# A nanobody against decorator protein D: helix, strand and glycine-rich loop

This site on decorator protein D, from a Caudoviricetes phage, posed a mixed chemical problem. A helix offered hydrophobic side chains among charged ones, a short strand exposed its backbone, and a glycine-rich loop offered little to grip. A nanobody had to meet all of these at once. The structures were modelled, so every effect on binding described here is a prediction.

Target sequence: MKNTNVDMLAGSRDLNAWEPTQIFAGESPIHTDNGVASSDIDMYQVVYRKEDGTIAAFDDTVYPGTGSGGDEGEGTVTAILPVGISAQATKSGQTVQFYTGGTFNIDAITWPKAIDDLVKAKSLFELGRSTIIIKKLY

Starting nanobody: QVQLVESGGGLVQVGGSLRLSCVVSGSIKPNYWMGWYRQAPGKRREMVADILNYDHTYYAGSVKGRFTISRDNAKKTSYLQMNNVKPEDTGVYYCRLLNQDLYWGQGTQVTVSS

Here is the predicted structure of the unmutated complex.
């Protein structure tokens, strides 16, 4: 039995949607988690867990290749790596649900600007040892 | 315990070439990104080049075609070959290694003079 979160998340029976881009790109098992959002999070946005346990948008301000917020010149810093992809738009202070496993369509996801192709997107989740698989639907 | 040591910086004339090296000391597990970043005075540190798993490479637009990143996994060393350098390439160049932790080197100064 397949789990198609498009139906659960979008209410697909009632949609006259202009949004043909679907989030799911395969049949691997879908895993989810939740947490308290500490920033506004868009639908299908890459997210990370902060040290205080809250969930925030993985955007250009925290992308671990670019060093955001006044990078230091040397030493060791705890890496900020994604933990998942949000399942719905969520305002700060509310509970966000996010995918932690499954196969997802790169074109439906909100990425930081530095993650601009499929190879880099796949490598980012592999670096974090995630079970999230990124594919492109053609 | 992991340390990154950059070398190879210095003065170089416009249009010239320079090669930076970064040696990783200590024990590091496979599956990591390496990169070179630079910072001009008063500016934010910016990505110059990254080398990812399976040696896929990425470059800032301002250096593409002029700079080449590579690595020797046996020596745990990353290289940045800088060709046809321009005055805007002046800055402190930092080696970076990313796995579940983020490691920075101390930086090496590159100064491009006319």
């Amino acid at each position: 039995m397949k789990n198609t979160n498009v139906d659960m998340l979008a209410g697909s029976r009632d949609l006259n949607a202009w949004e043909p881009t679907q989030i799911f790109a395969g049949e691997s098992p879908i895993h989810t988690d939740n947490g308290v959002a500490s920033s506004d999070i868009d639908m299908y946005q890459v997210v990370y867990r902060k040290e205080d346990g809250t969930i925030a948008a993985f955007d250009d301000t925290v992308y671990p290749g670019t060093g955001s917020g006044g990078d230091e010149g040397e030493g060791t810093v705890t890496a900020i790596l994604p933990v998942g992809i949000s399942a719905q738009a969520t305002k700060s202070g509310q509970t966000v649900q996010f995918y932690t496993g499954g196969t997802f369509n790169i074109d439906a996801i909100t990425w930081p600007k530095a993650i601009d192709d499929l190879v880099k997107a796949k490598s980012l989740f592999e670096l974090g040892r995630s079970t999230i698989i990124i594919k492109k639907l053609y | 315990q992991v340390q990154l040591v950059e070398s190879g910086g210095g003065l170089v004339q416009v249009g010239g070439s320079l090669r930076l090296s970064c040696v990783v000391s200590g024990s590091i597990k496979p599956n990591y990104w390496m990169g070179w970043y630079r910072q001009a005075p008063g500016k934010r540190r910016e990505m110059v080049a990254d080398i990812l798993n399976y040696d896929h490479t990425y470059y800032a637009g301002s250096v593409k075609g002029r700079f080449t990143i590579s690595r020797d996994n046996a020596k745990k060393t990353s290289y940045l070959q800088m060709n046809n350098v321009k005055p805007e390439d002046t800055g402190v160049y930092y080696c970076r290694l990313l796995n579940q932790d983020l490691y920075w080197g101390q930086g090496t100064q590159v100064t491009v003079s006319s």

Numbering runs sequentially along each chain, without an antibody scheme. At the start, binder W33 in CDR1 lay against target Y63, S123, L124 and L127, while CDR2 met the helix around target K120. Binder L102 in CDR3 paired its backbone with target V77 in the strand. Each candidate carried replacements in the binder and was compared with the parent sequence, the best design up to that point.

## The hydrophobic patch and the helix

L98R with L102W was likely to be severely detrimental to binding. In the parent, binder L98 rested on target L127, and L102 against target V77 and A79. The candidate could not be placed reliably, so it had no contacts to interpret, though charge and bulk plausibly suited these hydrophobic spots poorly.

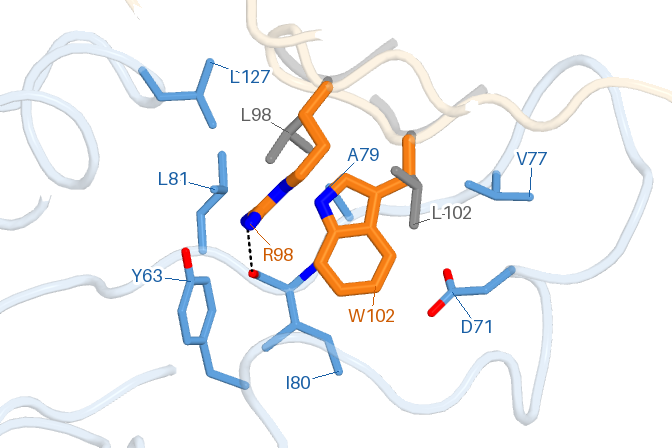
L98R and L102W near target V77, A79 and L127, with old side chains gray, new ones orange and target residues blue. Dashes in these pictures mark polar contacts in a single prediction; the text follows the consensus of the predictions, so the two can differ.

Introducing Y32W and L52I sharply lowered the predicted affinity. Binder Y32 in CDR1 had only grazed target L127, and L52 in CDR2 had leaned on target K120. Again no dependable pose emerged, and the starting sequence remained the parent.

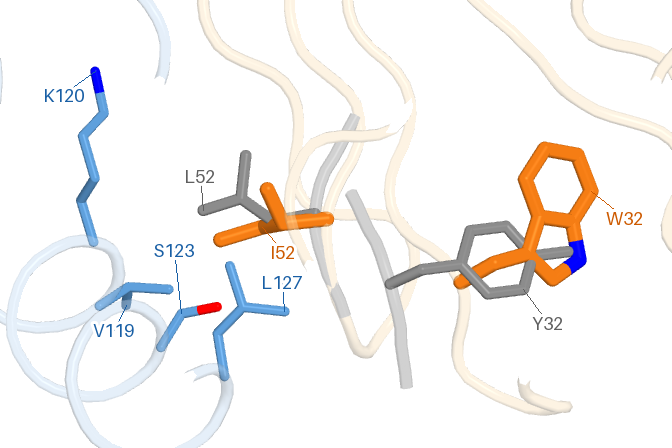
Y32W and L52I laid onto the earlier pose, near target K120, S123 and L127.

With H56S and Y58I, both in CDR2, modelled binding rose. Serine only brushed target V119, where histidine had packed. Isoleucine gave up the tyrosine's hydrogen bond to target D117 but kept K120 and reached Y63 and A114. Binder D50 also gained a hydrogen bond to target Y63, and binder M47 settled on target P64. Smaller side chains may have let this face seat more closely, and both replacements were carried forward.

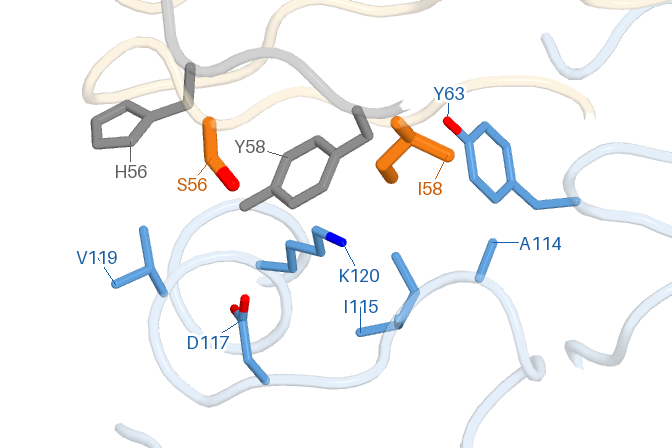
H56S and Y58I beside target Y63, A114, D117, V119 and K120.

The predicted effect of L52I with D101E was favorable. Isoleucine covered target K120 and S123 just as leucine had. In CDR3, the longer glutamate reached target T76, whereas aspartate had made no steady contact in the parent. That reach may have helped, although the pair was not separated. Both joined the parent sequence, and this tolerance of L52I cast suspicion on Y32W in the earlier pairing.

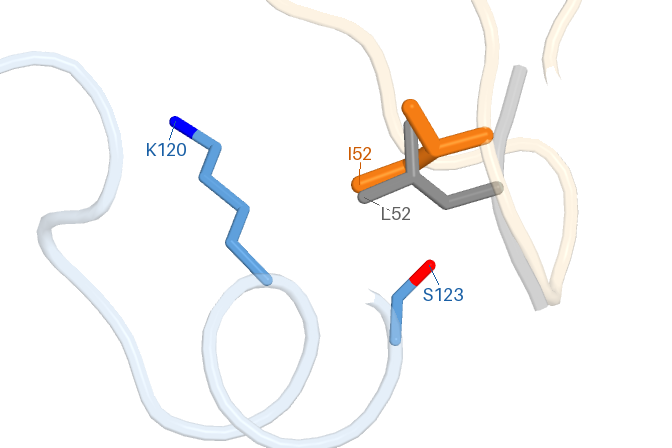
L52I against target K120 and S123.

## Along the helix to its end

N53L, Y54E and Q100R together were likely to be strongly detrimental to binding. Binder N53 in CDR2 had hydrogen-bonded to target S123 and E126, and leucine offered only packing. Position 54 still touched target V119. In CDR3, arginine lost the glutamine's hydrogen bond to the backbone of target L127 and brought positive charge near target R129. Either polar loss could have contributed.

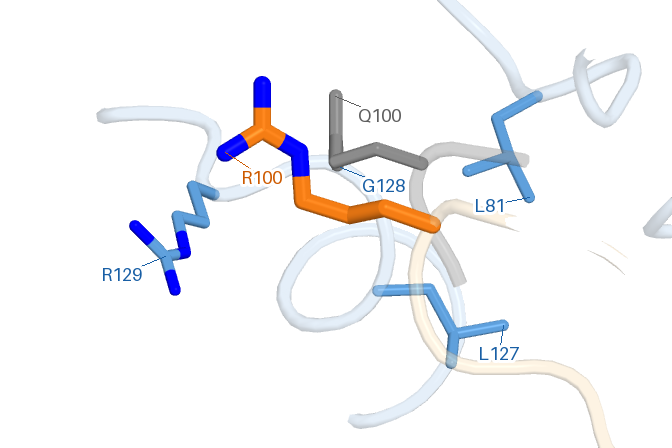
Q100R near target L127, G128 and R129.

Introducing I52Y, I58Y and L98V greatly reduced the expected affinity. Binder Y52 hydrogen-bonded to target Y63, but binder D50 no longer packed there, and Y58 met target A114 instead of Y63 and K120. The shorter V98 scarcely reached target A79, L81 and L127. The picture suggested crowding in CDR2 and underfilling in CDR3.

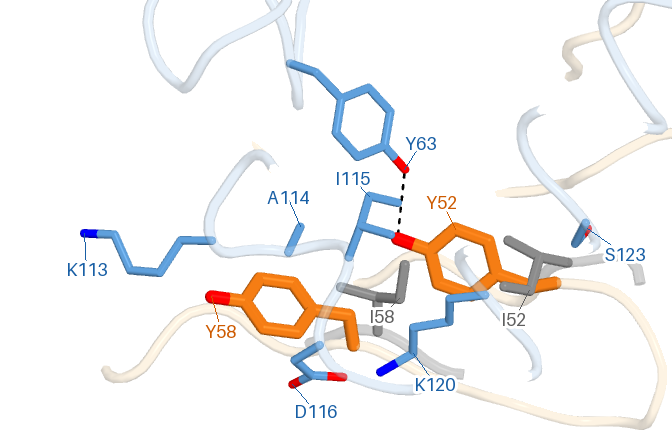
I52Y and I58Y around target Y63, A114 and K120.

With N99T and Q100R, modelled binding dropped steeply. Position 99 in CDR3 stayed at the fringe of the interface, while R100 lost the bond to the backbone of target L127 and only skimmed R129. Threonine may have altered the loop's shape, but the contacts did not establish that.

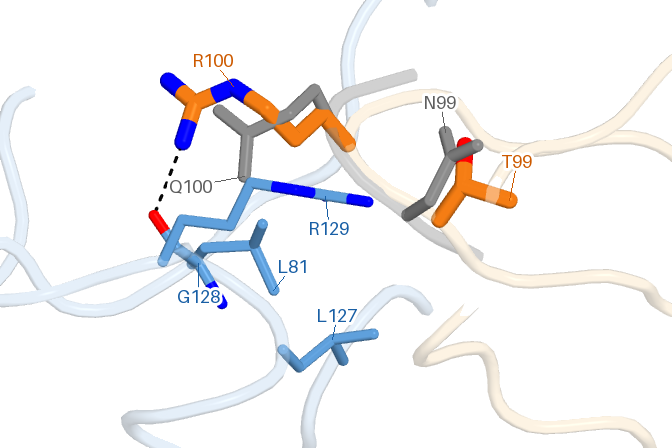
N99T and Q100R near target L81, L127 and R129.

The predicted effect of Q100R with L102V was essentially nil. This time binder R100 formed a backbone hydrogen bond with target A79, perhaps offsetting the lost bond to L127. Binder V102 preserved the backbone pairing with target V77 but packed only on A79. Arginine was therefore tolerable in some company, though the parent sequence stayed unchanged.

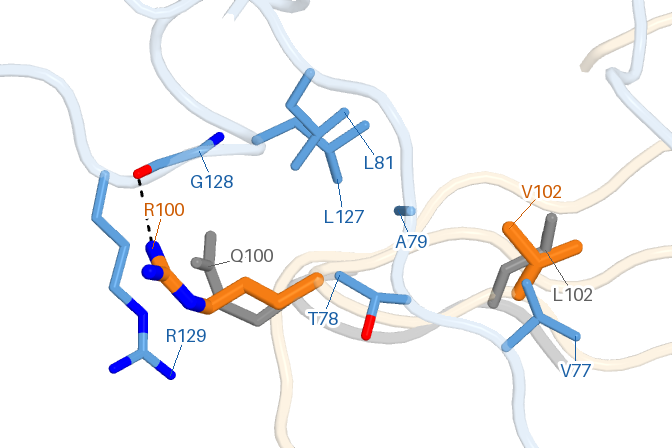
Q100R and L102V beside target V77, A79 and R129.

## The Y63 surface and the strand edge

K29R, I52F and Y103I were likely, as a set, to be very detrimental to binding. Position 29 in CDR1 stayed positive near target R129, and position 103 in CDR3 stayed on target T76. Binder F52 shifted from target S123 toward Y63 and I115, and binder D50 again lost its packing on Y63. As with tyrosine, a ring at 52 seemed to compete for that surface.

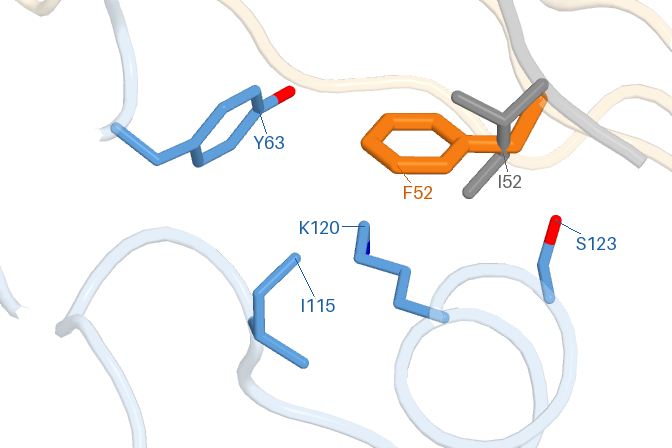
I52F among target Y63, I115, K120 and S123.

Introducing I58V, N99V and L102W cut the predicted affinity substantially. Binder V58 no longer reached target Y63, and V99 remained peripheral. Binder W102 hydrogen-bonded to the backbone of target T78, but the pairing with V77 disappeared, as did the bond from binder Q100 to target L127. Tryptophan may have been too large to keep CDR3 aligned with the strand.

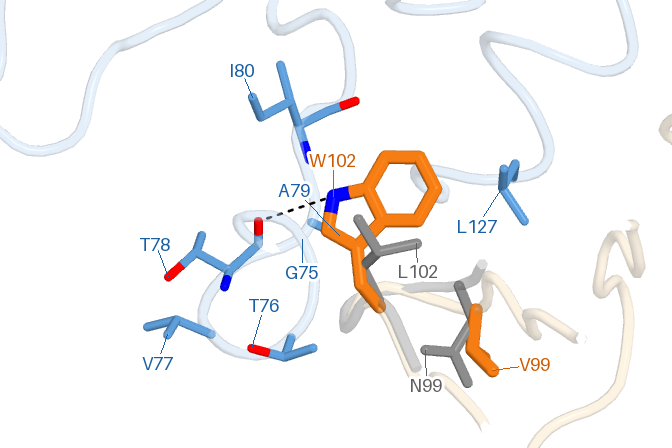
N99V and L102W along target T76, V77, T78 and A79.

With S56R and Q100N, modelled binding fell a long way. Binder R56 gained a salt bridge to target D117, but N100, shorter than glutamine, lost the bond to the backbone of target L127, and the pose shifted. An attractive charge pair did not guarantee a better interface overall.

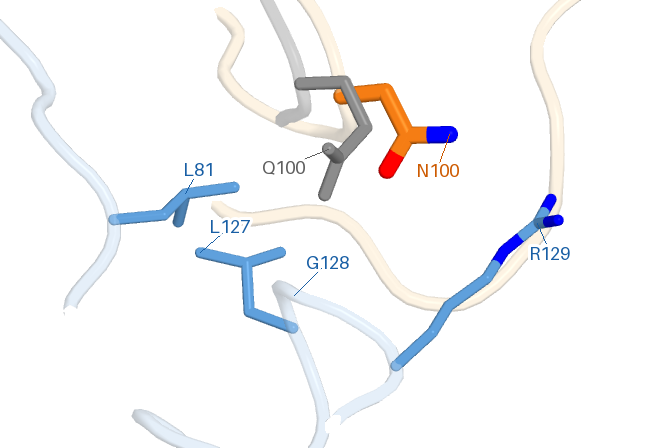
Q100N near target L81, L127 and R129.

## The center of the interface and its rim

The predicted effect of W33P with L102M was strongly unfavorable. Proline removed the indole that had spanned target Y63, L124 and L127 and hydrogen-bonded to S123. The nanobody took a different pose, with P33 barely meeting target I30 and M102 on target Q22. Losing the central ring was the likelier cause, although it was not tested alone.

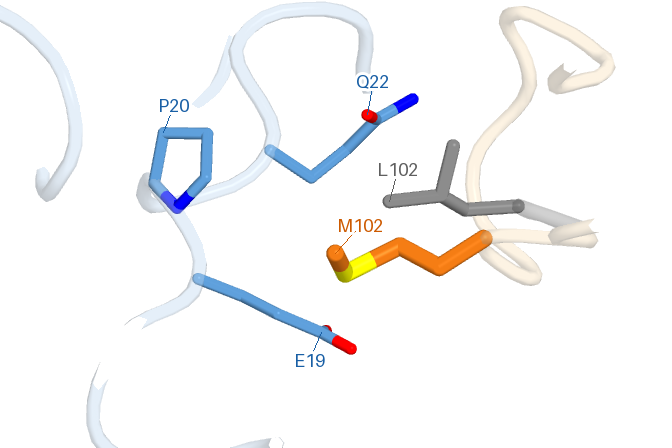
L102M near target E19, P20 and Q22, with the old binder laid onto the new pose.

W33M, D50F and L98W were likely to be highly detrimental to binding, and no credible complex was obtained. The replacements removed the same indole, took away the group on binder D50 that bonded to target Y63, and enlarged the side chain facing target A79, L81 and L127. Any of these could have been costly.

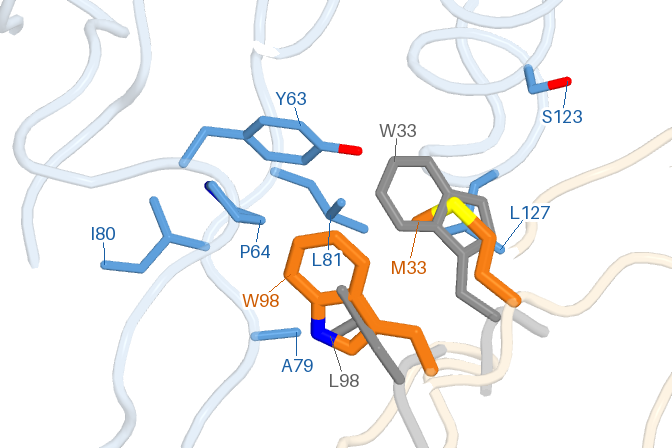
W33M and L98W near target Y63, L81, S123 and L127.

Introducing I52F and Q100L lowered the expected affinity by a wide margin. Binder F52 again moved toward target Y63 and I115. Binder L100 lay against target G128 and R129 but had no polar side chain for the backbone of L127. The added hydrophobic contact apparently could not compensate.

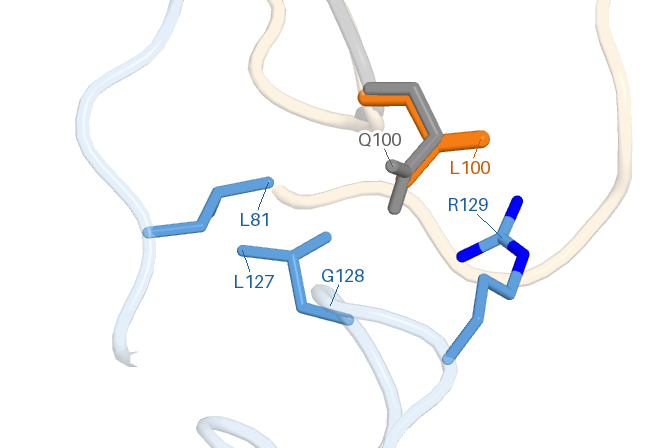
Q100L beside target L127, G128 and R129.

With N53Y, Y54F and I58Y, modelled binding dropped heavily, leaving no trustworthy pose. The changes removed the amide that had bonded to target S123 and E126 and returned a ring to the position facing target Y63 and K120. CDR2 may have been unable to accommodate so much aromatic bulk.

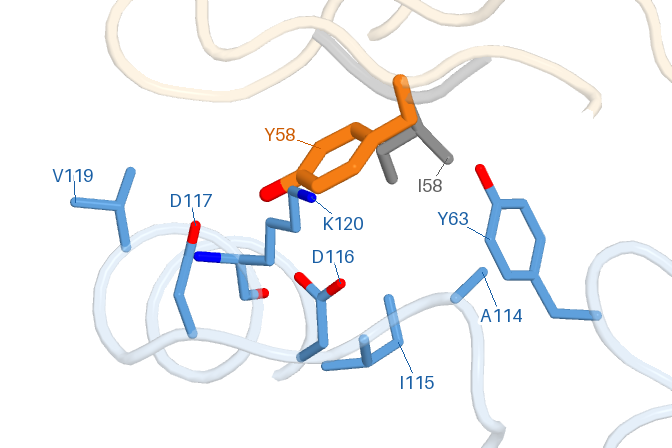
I58Y laid onto the earlier pose, near target Y63, D117 and K120.

The predicted effect of Y54E, Q100R and L102V was favorable, and all were kept. Binder R100 bonded through its backbone to target A79, despite the like charge of R129. Binder V102 kept its pairing with target V77 and packed on G69, V77 and A79, while binder Y37 and R96 engaged target G67.

Since Q100R with L102V had been neutral on the same parent, Y54E made the difference in this combination. Yet E54 gave up the tyrosine's packing on target V119 and made no steady contact, so its own contacts did not explain the gain. The earlier candidate with Y54E and Q100R had lacked L102V and carried N53L, so one or both of those differences mattered.

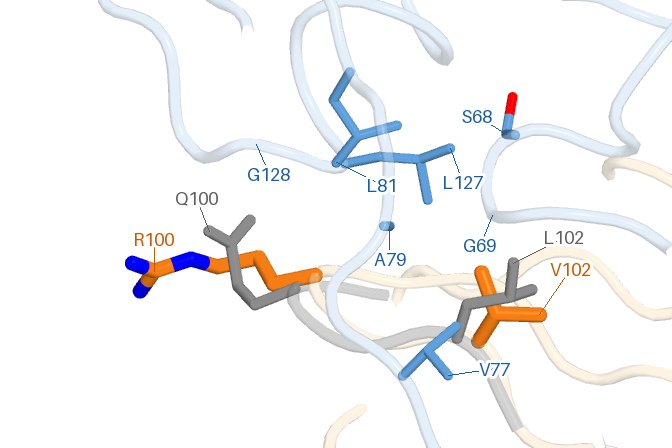
Q100R and L102V near target G69, V77, A79 and L127.

## The whole interface

The best design carried L52I, Y54E, H56S, Y58I, Q100R, D101E and L102V. It was predicted to bind far better than the starting nanobody, with a confidently modelled interface.

Final sequence: QVQLVESGGGLVQVGGSLRLSCVVSGSIKPNYWMGWYRQAPGKRREMVADIINEDSTIYAGSVKGRFTISRDNAKKTSYLQMNNVKPEDTGVYYCRLLNREVYWGQGTQVTVSS

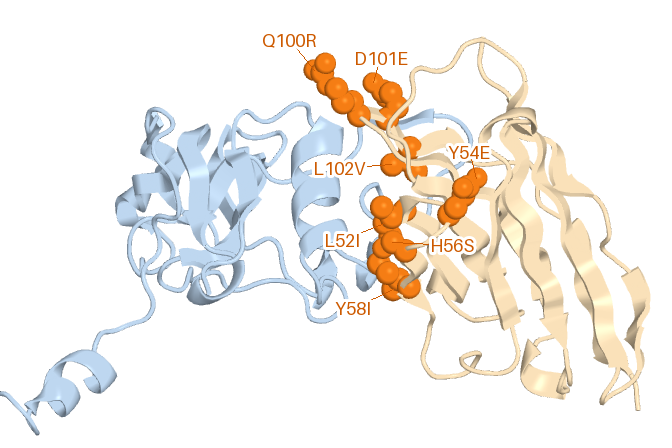
The whole complex, with the target pale blue, the binder pale orange and side chains differing from the start as orange spheres.

The predictions favored a tryptophan at binder 33, covering target Y63 and the helix, with D50 hydrogen-bonding to Y63 and isoleucine at 58 packed between Y63 and K120. In CDR3 they favored leucine at 98 against target L127, glutamate at 101 reaching T76, and a compact aliphatic residue at 102. Backbone bonds from binder 100, 102 and 104 to target A79, V77 and G75 held the strand edge. Position 100 accepted glutamine or, in the right company, arginine, and glutamate at 54 helped alongside R100 and V102.

Candidates fared poorly in prediction when they put rings at binder 52 or 58, put tryptophan at 102, or replaced W33, N53, L98 or N99. Those changes always came with others, so they are cautions rather than isolated effects. Overall, the models favored one large aromatic anchor, moderately sized side chains around it, and undisturbed backbone pairing along the strand.